Side-chain chemistry at a nanobody interface with a Streptomyces crystallin

A surface that mixes exposed nonpolar side chains with charged and hydrogen-bonding groups poses a chemical problem: a binder must cover the former without leaving the latter stripped of both water and partners. The site examined here, on a beta/gamma crystallin family protein from an unclassified Streptomyces, presented such a mixture across strands, loops and a short helix.

Target sequence: MAAVFVGAMAATPSASASPQASAEFFADAGYGGGSSLYVPSGSCVTLPAHWQNTISSFTASGRVNVYRTGNCVVTEPWHVQAYTGSQSYVGDAMNDRIVSVRVF

Starting nanobody (VHH): QVQLVESGGGLVQAGGSLRLSCAASGSISSLGHIGWYRQAPGKQRDFLAVILPGGDAEYADSVKGRFTISRDNAKNTAYLQMNSLKVEDTAVYYCAASKERDPEMAYWGQGTQVTVSS

Co-folded model of the target and the binder:
Amino acid sequence: MAAVFVGAMAATPSASASPQASAEFFADAGYGGGSSLYVPSGSCVTLPAHWQNTISSFTASGRVNVYRTGNCVVTEPWHVQAYTGSQSYVGDAMNDRIVSVRVF
Amino acid sequence: QVQLVESGGGLVQAGGSLRLSCAASGSISSLGHIGWYRQAPGKQRDFLAVILPGGDAEYADSVKGRFTISRDNAKNTAYLQMNSLKVEDTAVYYCAASKERDPEMAYWGQGTQVTVSS
Repeated sequence: MAAVFVGAMAATPSASASPQASAEFFADAGYGGGSSLYVPSGSCVTLPAHWQNTISSFTASGRVNVYRTGNCVVTEPWHVQAYTGSQSYVGDAMNDRIVSVRVF
Repeated sequence: QVQLVESGGGLVQAGGSLRLSCAASGSISSLGHIGWYRQAPGKQRDFLAVILPGGDAEYADSVKGRFTISRDNAKNTAYLQMNSLKVEDTAVYYCAASKERDPEMAYWGQGTQVTVSS
């Protein structure tokens, strides 16, 4: 006696979507300072007051622009700097001068 | 080390368009920011636009929507496309560039005159 099975192939689970890009900002170089500030990709973010002018490093999955001004306003070219990926030091021009960011 | 030379200035009627060029003597890819300023007689130099190494651009509010900055690394040249020109846009236009990873402008061109007539 032979049993005939109509087998359904189990669907493989779909891969989950990639996480949205983000950055994590640190007060000291080398991702230091103890705590960090998480910012997902999106519109301009003016940092909370206690984070303003403290950032020295950040991790990022994509592009990040940082600004010496609030609300990502640029009235002089040196108000903004672009980066791709993580920065163990943001450089002398932006160190401890970042007020707002945009993560892409 | 790097010399910048502007060109493309001239006389244009209000409502017209003009494209300025900024040619670099060295590789433009070794520069950081590239930007445009202008200075009318008796006034301070005004920031207009900057293009970042990744290609993002930022504009002063006075020219947003009318001016477009771009860079062409293969031609060692940056551009300012100026549309809907107004008499108020009459000025000497300067190209400037920073060193890599330093956003302060280190190199300046000599300027090109743009005159917008009514």

All structures and outcomes were computed, so each verdict reflects a prediction rather than an assay. Each variant was compared with its parent, the best design up to that point. Mutations always refer to the binder, and numbering is sequential along each chain rather than following an antibody scheme.

(1) R101M replaced a CDR3 arginine that lay against target Y83 and hydrogen-bonded to target Q87. The mutation left the predicted stability of the complex about unchanged, and the parent was retained. Methionine kept the Y83 contact without the hydrogen bond, suggesting that a long side chain sufficed in this setting.

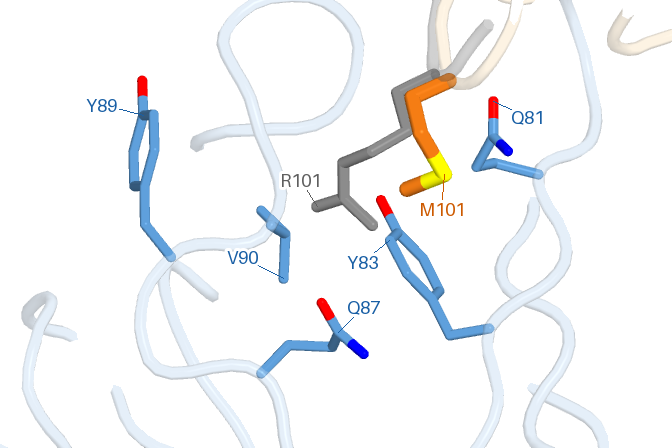
R101M near target Y83 and Q87, with the old side chain gray, the new one orange and target residues blue. Throughout, dashed lines are the polar contacts of just the one model drawn; only those that persist from model to model count as bonds in the text.

(2) D56N and R101F altered the same arginine and a CDR2 aspartate that formed a salt bridge with target R63 and a hydrogen bond with target N65. The variant was predicted to bind less strongly than the parent and was dropped. No reliable pose emerged; losing the salt bridge was a plausible cost, but the two mutations could not be separated.

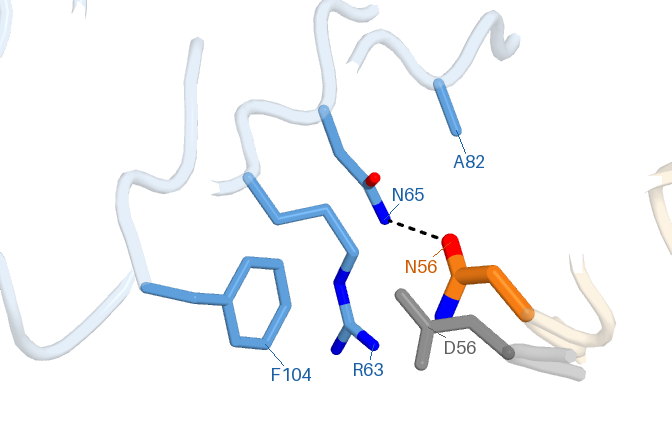
D56N near target R63 and N65.

(3) E58F and R101S changed a CDR2 glutamate, which hydrogen-bonded to target Y67 and touched target V74, along with the arginine beside target Y83 and Q87. The pair improved predicted binding and was carried forward. Binder F58 rested on target Y67, V74 and V80, while binder S101 had no persistent partner and framework F47 lost contact with target V74. An aromatic ring probably suited this largely nonpolar patch better than a carboxylate.

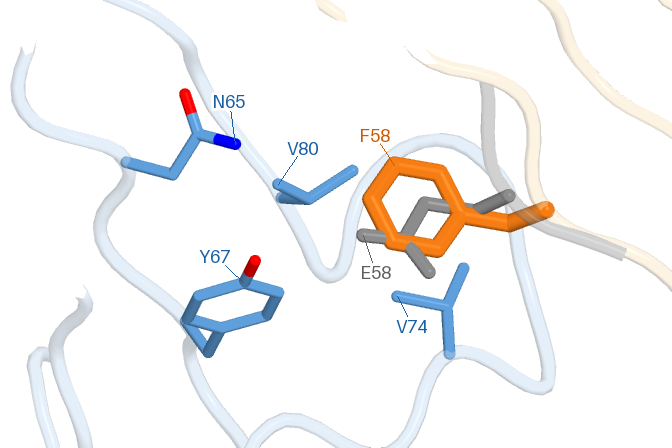
E58F near target Y67, V74 and V80.

(4) S101R put arginine back in place of a serine that made no lasting target contact. Carrying it, the nanobody was predicted to be a stronger binder and became the parent. The arginine hydrogen-bonded to target Q87 and the backbone of target Y89, probably benefiting from a reach that serine lacked. Since only E58F now differed from the start, the net gain could be assigned to that mutation.

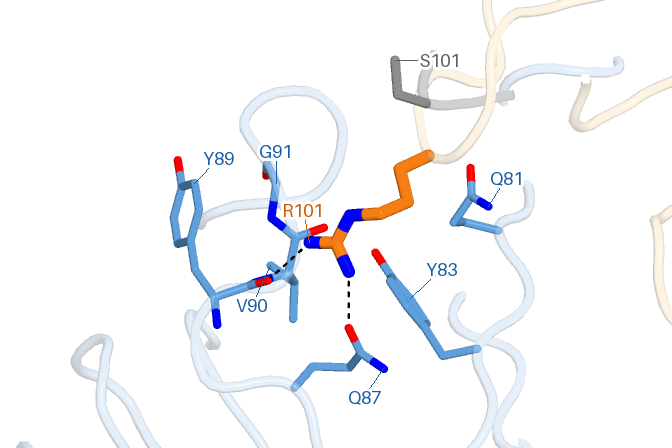
S101R near target Q87 and Y89.

(5) H33I and D102Q were introduced together. The CDR1 histidine had hydrogen-bonded to the backbone of target P77 and V80 and lain against P77 and Q81, whereas the CDR3 aspartate only grazed target Q81 and A93. The modelled interface bound far worse, and the parent stood. The binder could not be placed with confidence, perhaps because an isoleucine side chain cannot form hydrogen bonds, although D102Q may have contributed.

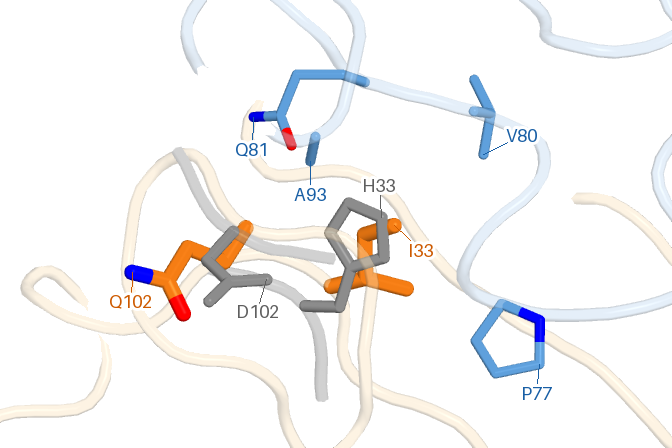
H33I and D102Q near target P77, V80, Q81 and A93.

(6) F58W and P103N enlarged the ring on target Y67, V74 and V80 and replaced a CDR3 proline resting on target W78 and A93. In the predictions, the variant performed far worse than the parent and was discarded. No dependable pose was available to distinguish crowding by tryptophan from loss of the proline's packing and rigidity.

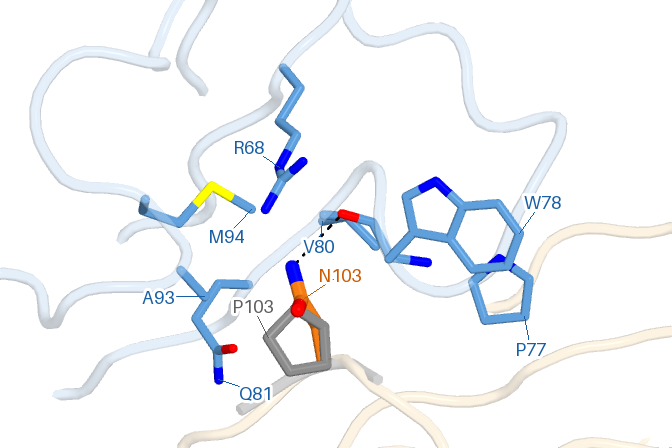
P103N near target W78 and A93.

(7) L52P replaced the CDR2 leucine covering target V80 and A82. It greatly destabilized the modelled complex and was not kept. The binding geometry was uncertain, but proline may have both removed nonpolar contact and strained the binder's backbone.

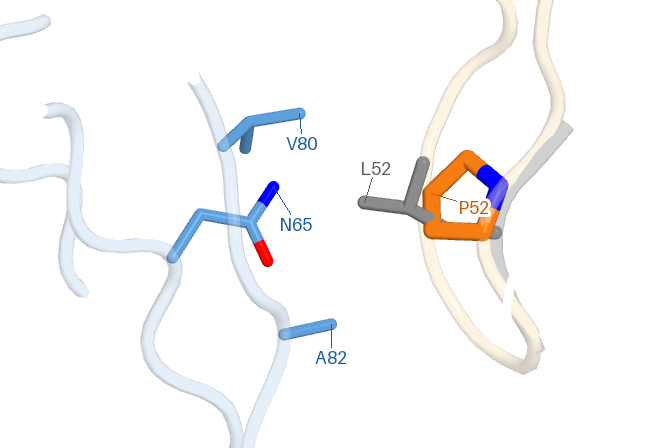
L52P, laid onto the parent's pose, near target V80 and A82.

(8) G54A added a methyl group to a CDR2 glycine that only brushed target R63. The variant was predicted to bind more strongly than the parent and replaced it. Alanine sat against R63, and binder framework Y37 gained contact with target P77. The methyl probably filled a small gap, and it may also have stiffened the loop.

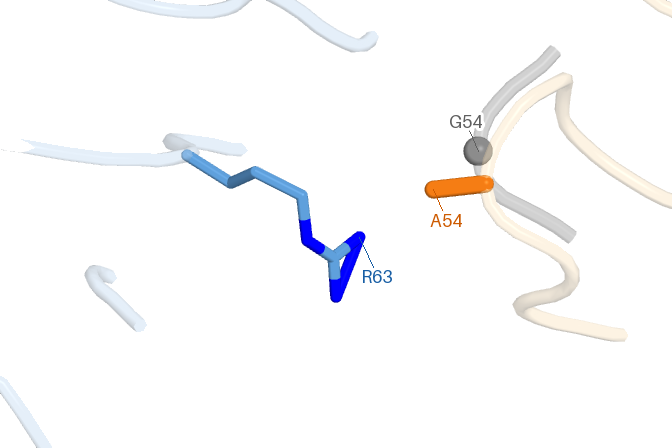
G54A near target R63.

(9) L52A shortened the leucine lying on target V80 and A82. It severely impaired predicted binding, so the parent remained. No convincing pose was found. Because alanine is readily accommodated by most backbones, the result pointed to lost nonpolar bulk, which could also account for L52P.

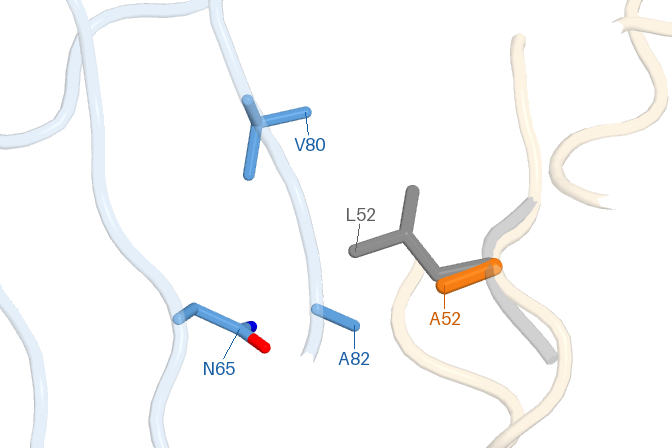
L52A, superimposed on the parent's pose, near target V80 and A82.

(10) L52S and A54G made the residue over target V80 and A82 small and polar and removed the methyl beside target R63. Carrying both, the nanobody was expected to be a far weaker binder and was set aside. Its placement was unresolved, though the outcome agreed with the earlier single mutations at both positions.

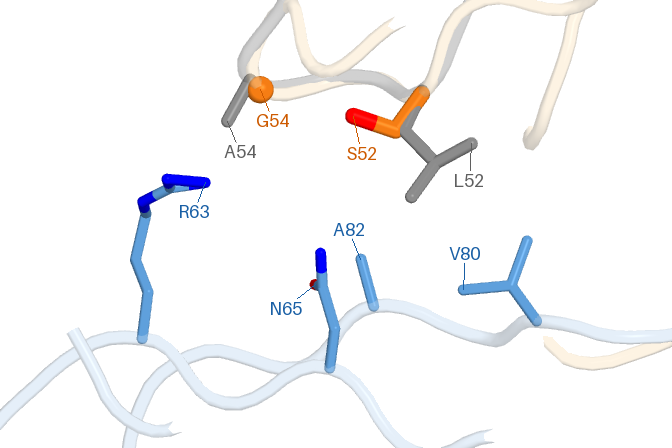
L52S and A54G, laid onto the parent's pose, near target R63, V80 and A82.

(11) D56E lengthened the acidic side chain paired with target R63 and N65. The computed interface bound worse, and aspartate was retained. Glutamate preserved the hydrogen bond to N65 but lost the salt bridge, and binder A54 no longer touched target R63. The position of the charge apparently mattered, as well as its presence.

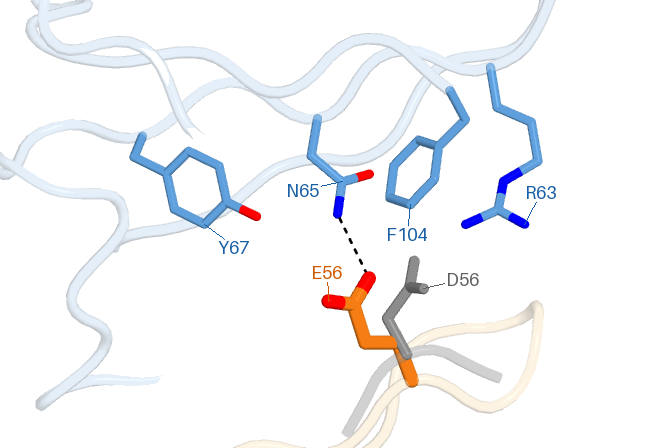
D56E near target R63 and N65.

(12) L52Q and F58Y introduced polar groups at the leucine on target V80 and A82 and the phenylalanine on target Y67, V74 and V80. The variant was predicted to perform far worse than the parent and was dropped. It gave no trustworthy pose. Losing the leucine may have been enough, leaving the effect of tyrosine unknown.

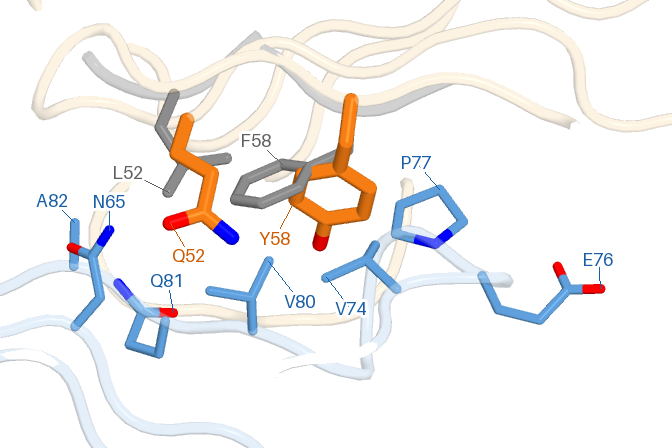
L52Q and F58Y, superimposed on the parent's pose, near target V74, V80 and A82.

(13) V50F enlarged a CDR2 valine that touched target P77. It destabilized the modelled complex and was not adopted. The ring reached target V74, E76, P77 and V80, but binder Y37, F47 and F58 lost their respective contacts with target P77, T75 and Y67. The added bulk probably wedged its neighbours away from the target.

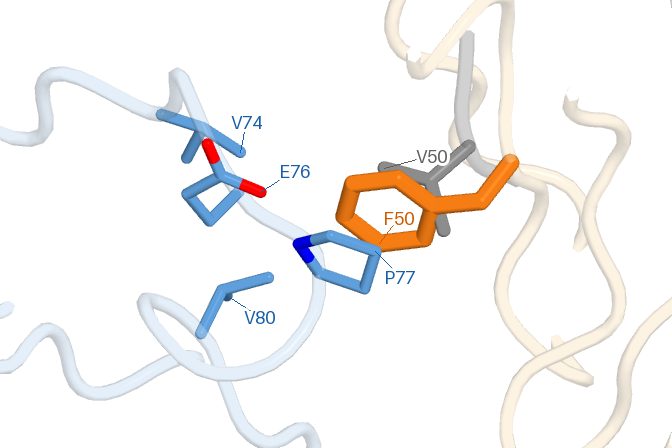
V50F near target V74, E76, P77 and V80.

(14) H33N replaced the histidine that, in this parent, both lay against target P77 and V80 and hydrogen-bonded to their backbone. The variant was predicted to bind more strongly and became the parent. Asparagine kept the hydrogen bonds without the packing, and binder D102 gained a backbone hydrogen bond with target Q81. The smaller polar group may have allowed CDR3 to settle closer.

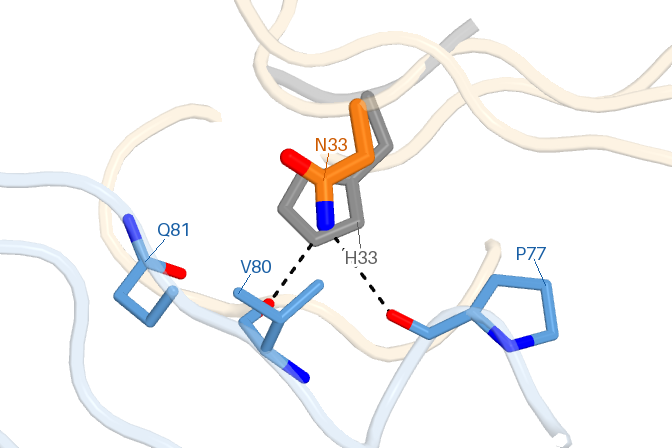
H33N near target P77, V80 and Q81.

(15) R101D and M105Q reversed the charge of the arginine bonded to target Q87 and Y89 and replaced a CDR3 methionine on target P77. Together they greatly impaired predicted binding, and neither was kept. The pose shifted, leaving binder D101 without a stable partner and binder Q105 only skimming target W78. Binder F47, A54 and D102 lost contacts, which new ones from binder N33, Y37 and V50 apparently did not offset. Either mutation could have loosened CDR3.

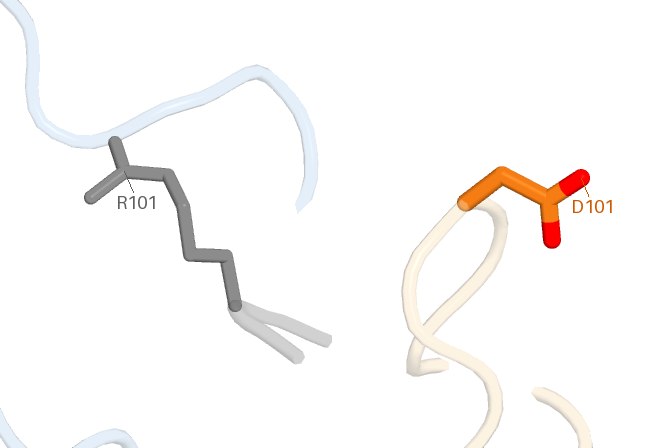
R101D, with the parent laid onto the new pose and no target residue close enough to be drawn.

(16) N33K and D56Y replaced the asparagine bonded to the backbone of target P77 and V80 and the aspartate paired with target R63 and N65. With both, the nanobody was predicted to be a far weaker binder, and the parent was retained. No pose could be assigned reliably; either larger side chain may have disrupted a closely fitted polar contact.

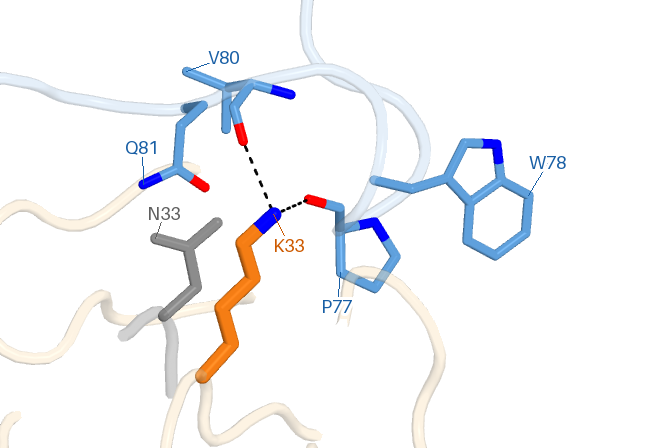
N33K near target P77 and V80.

The best design overall was variant 14, which carried H33N, G54A and E58F. Its interface was modelled with confidence, and its predicted binding was far better than that of the starting nanobody.

Final sequence: QVQLVESGGGLVQAGGSLRLSCAASGSISSLGNIGWYRQAPGKQRDFLAVILPAGDAFYADSVKGRFTISRDNAKNTAYLQMNSLKVEDTAVYYCAASKERDPEMAYWGQGTQVTVSS

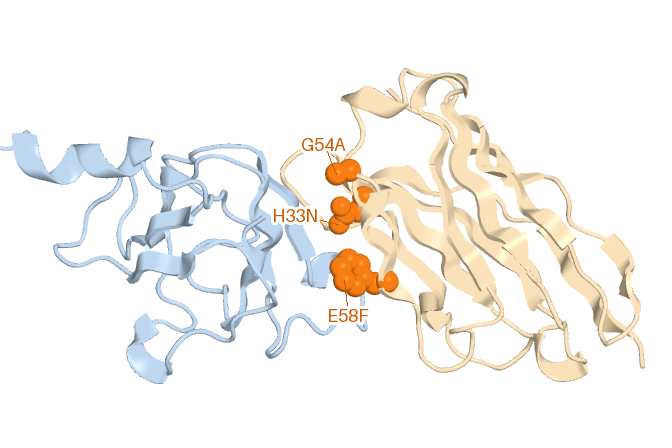
The final complex, with the target pale blue, the binder pale orange and side chains that differ from the start as orange spheres.

Against this target, the predictions favored closely fitted nonpolar contacts: leucine at binder position 52 over target V80 and A82, phenylalanine at 58 against target Y67 and V74, and alanine at 54 beside target R63. Binder Y37, F47, V50 and M105 surrounded target P77, and binder P103 met target W78 and A93, although of these only V50 was varied alone.

The favored polar groups had lengths matched to their partners: asparagine at binder position 33 for the backbone of target P77 and V80, aspartate at 56 for target R63 and N65, and arginine at 101 for target Q87 and Y89, though methionine served about as well there in the starting design. The predictions argued against shrinking position 52, enlarging 50 or lengthening 56. Isoleucine or lysine at 33, uncharged residues at 56, larger rings at 58, an acid at 101 and polar replacements at 103 or 105 also warranted caution, but each was examined only alongside another mutation.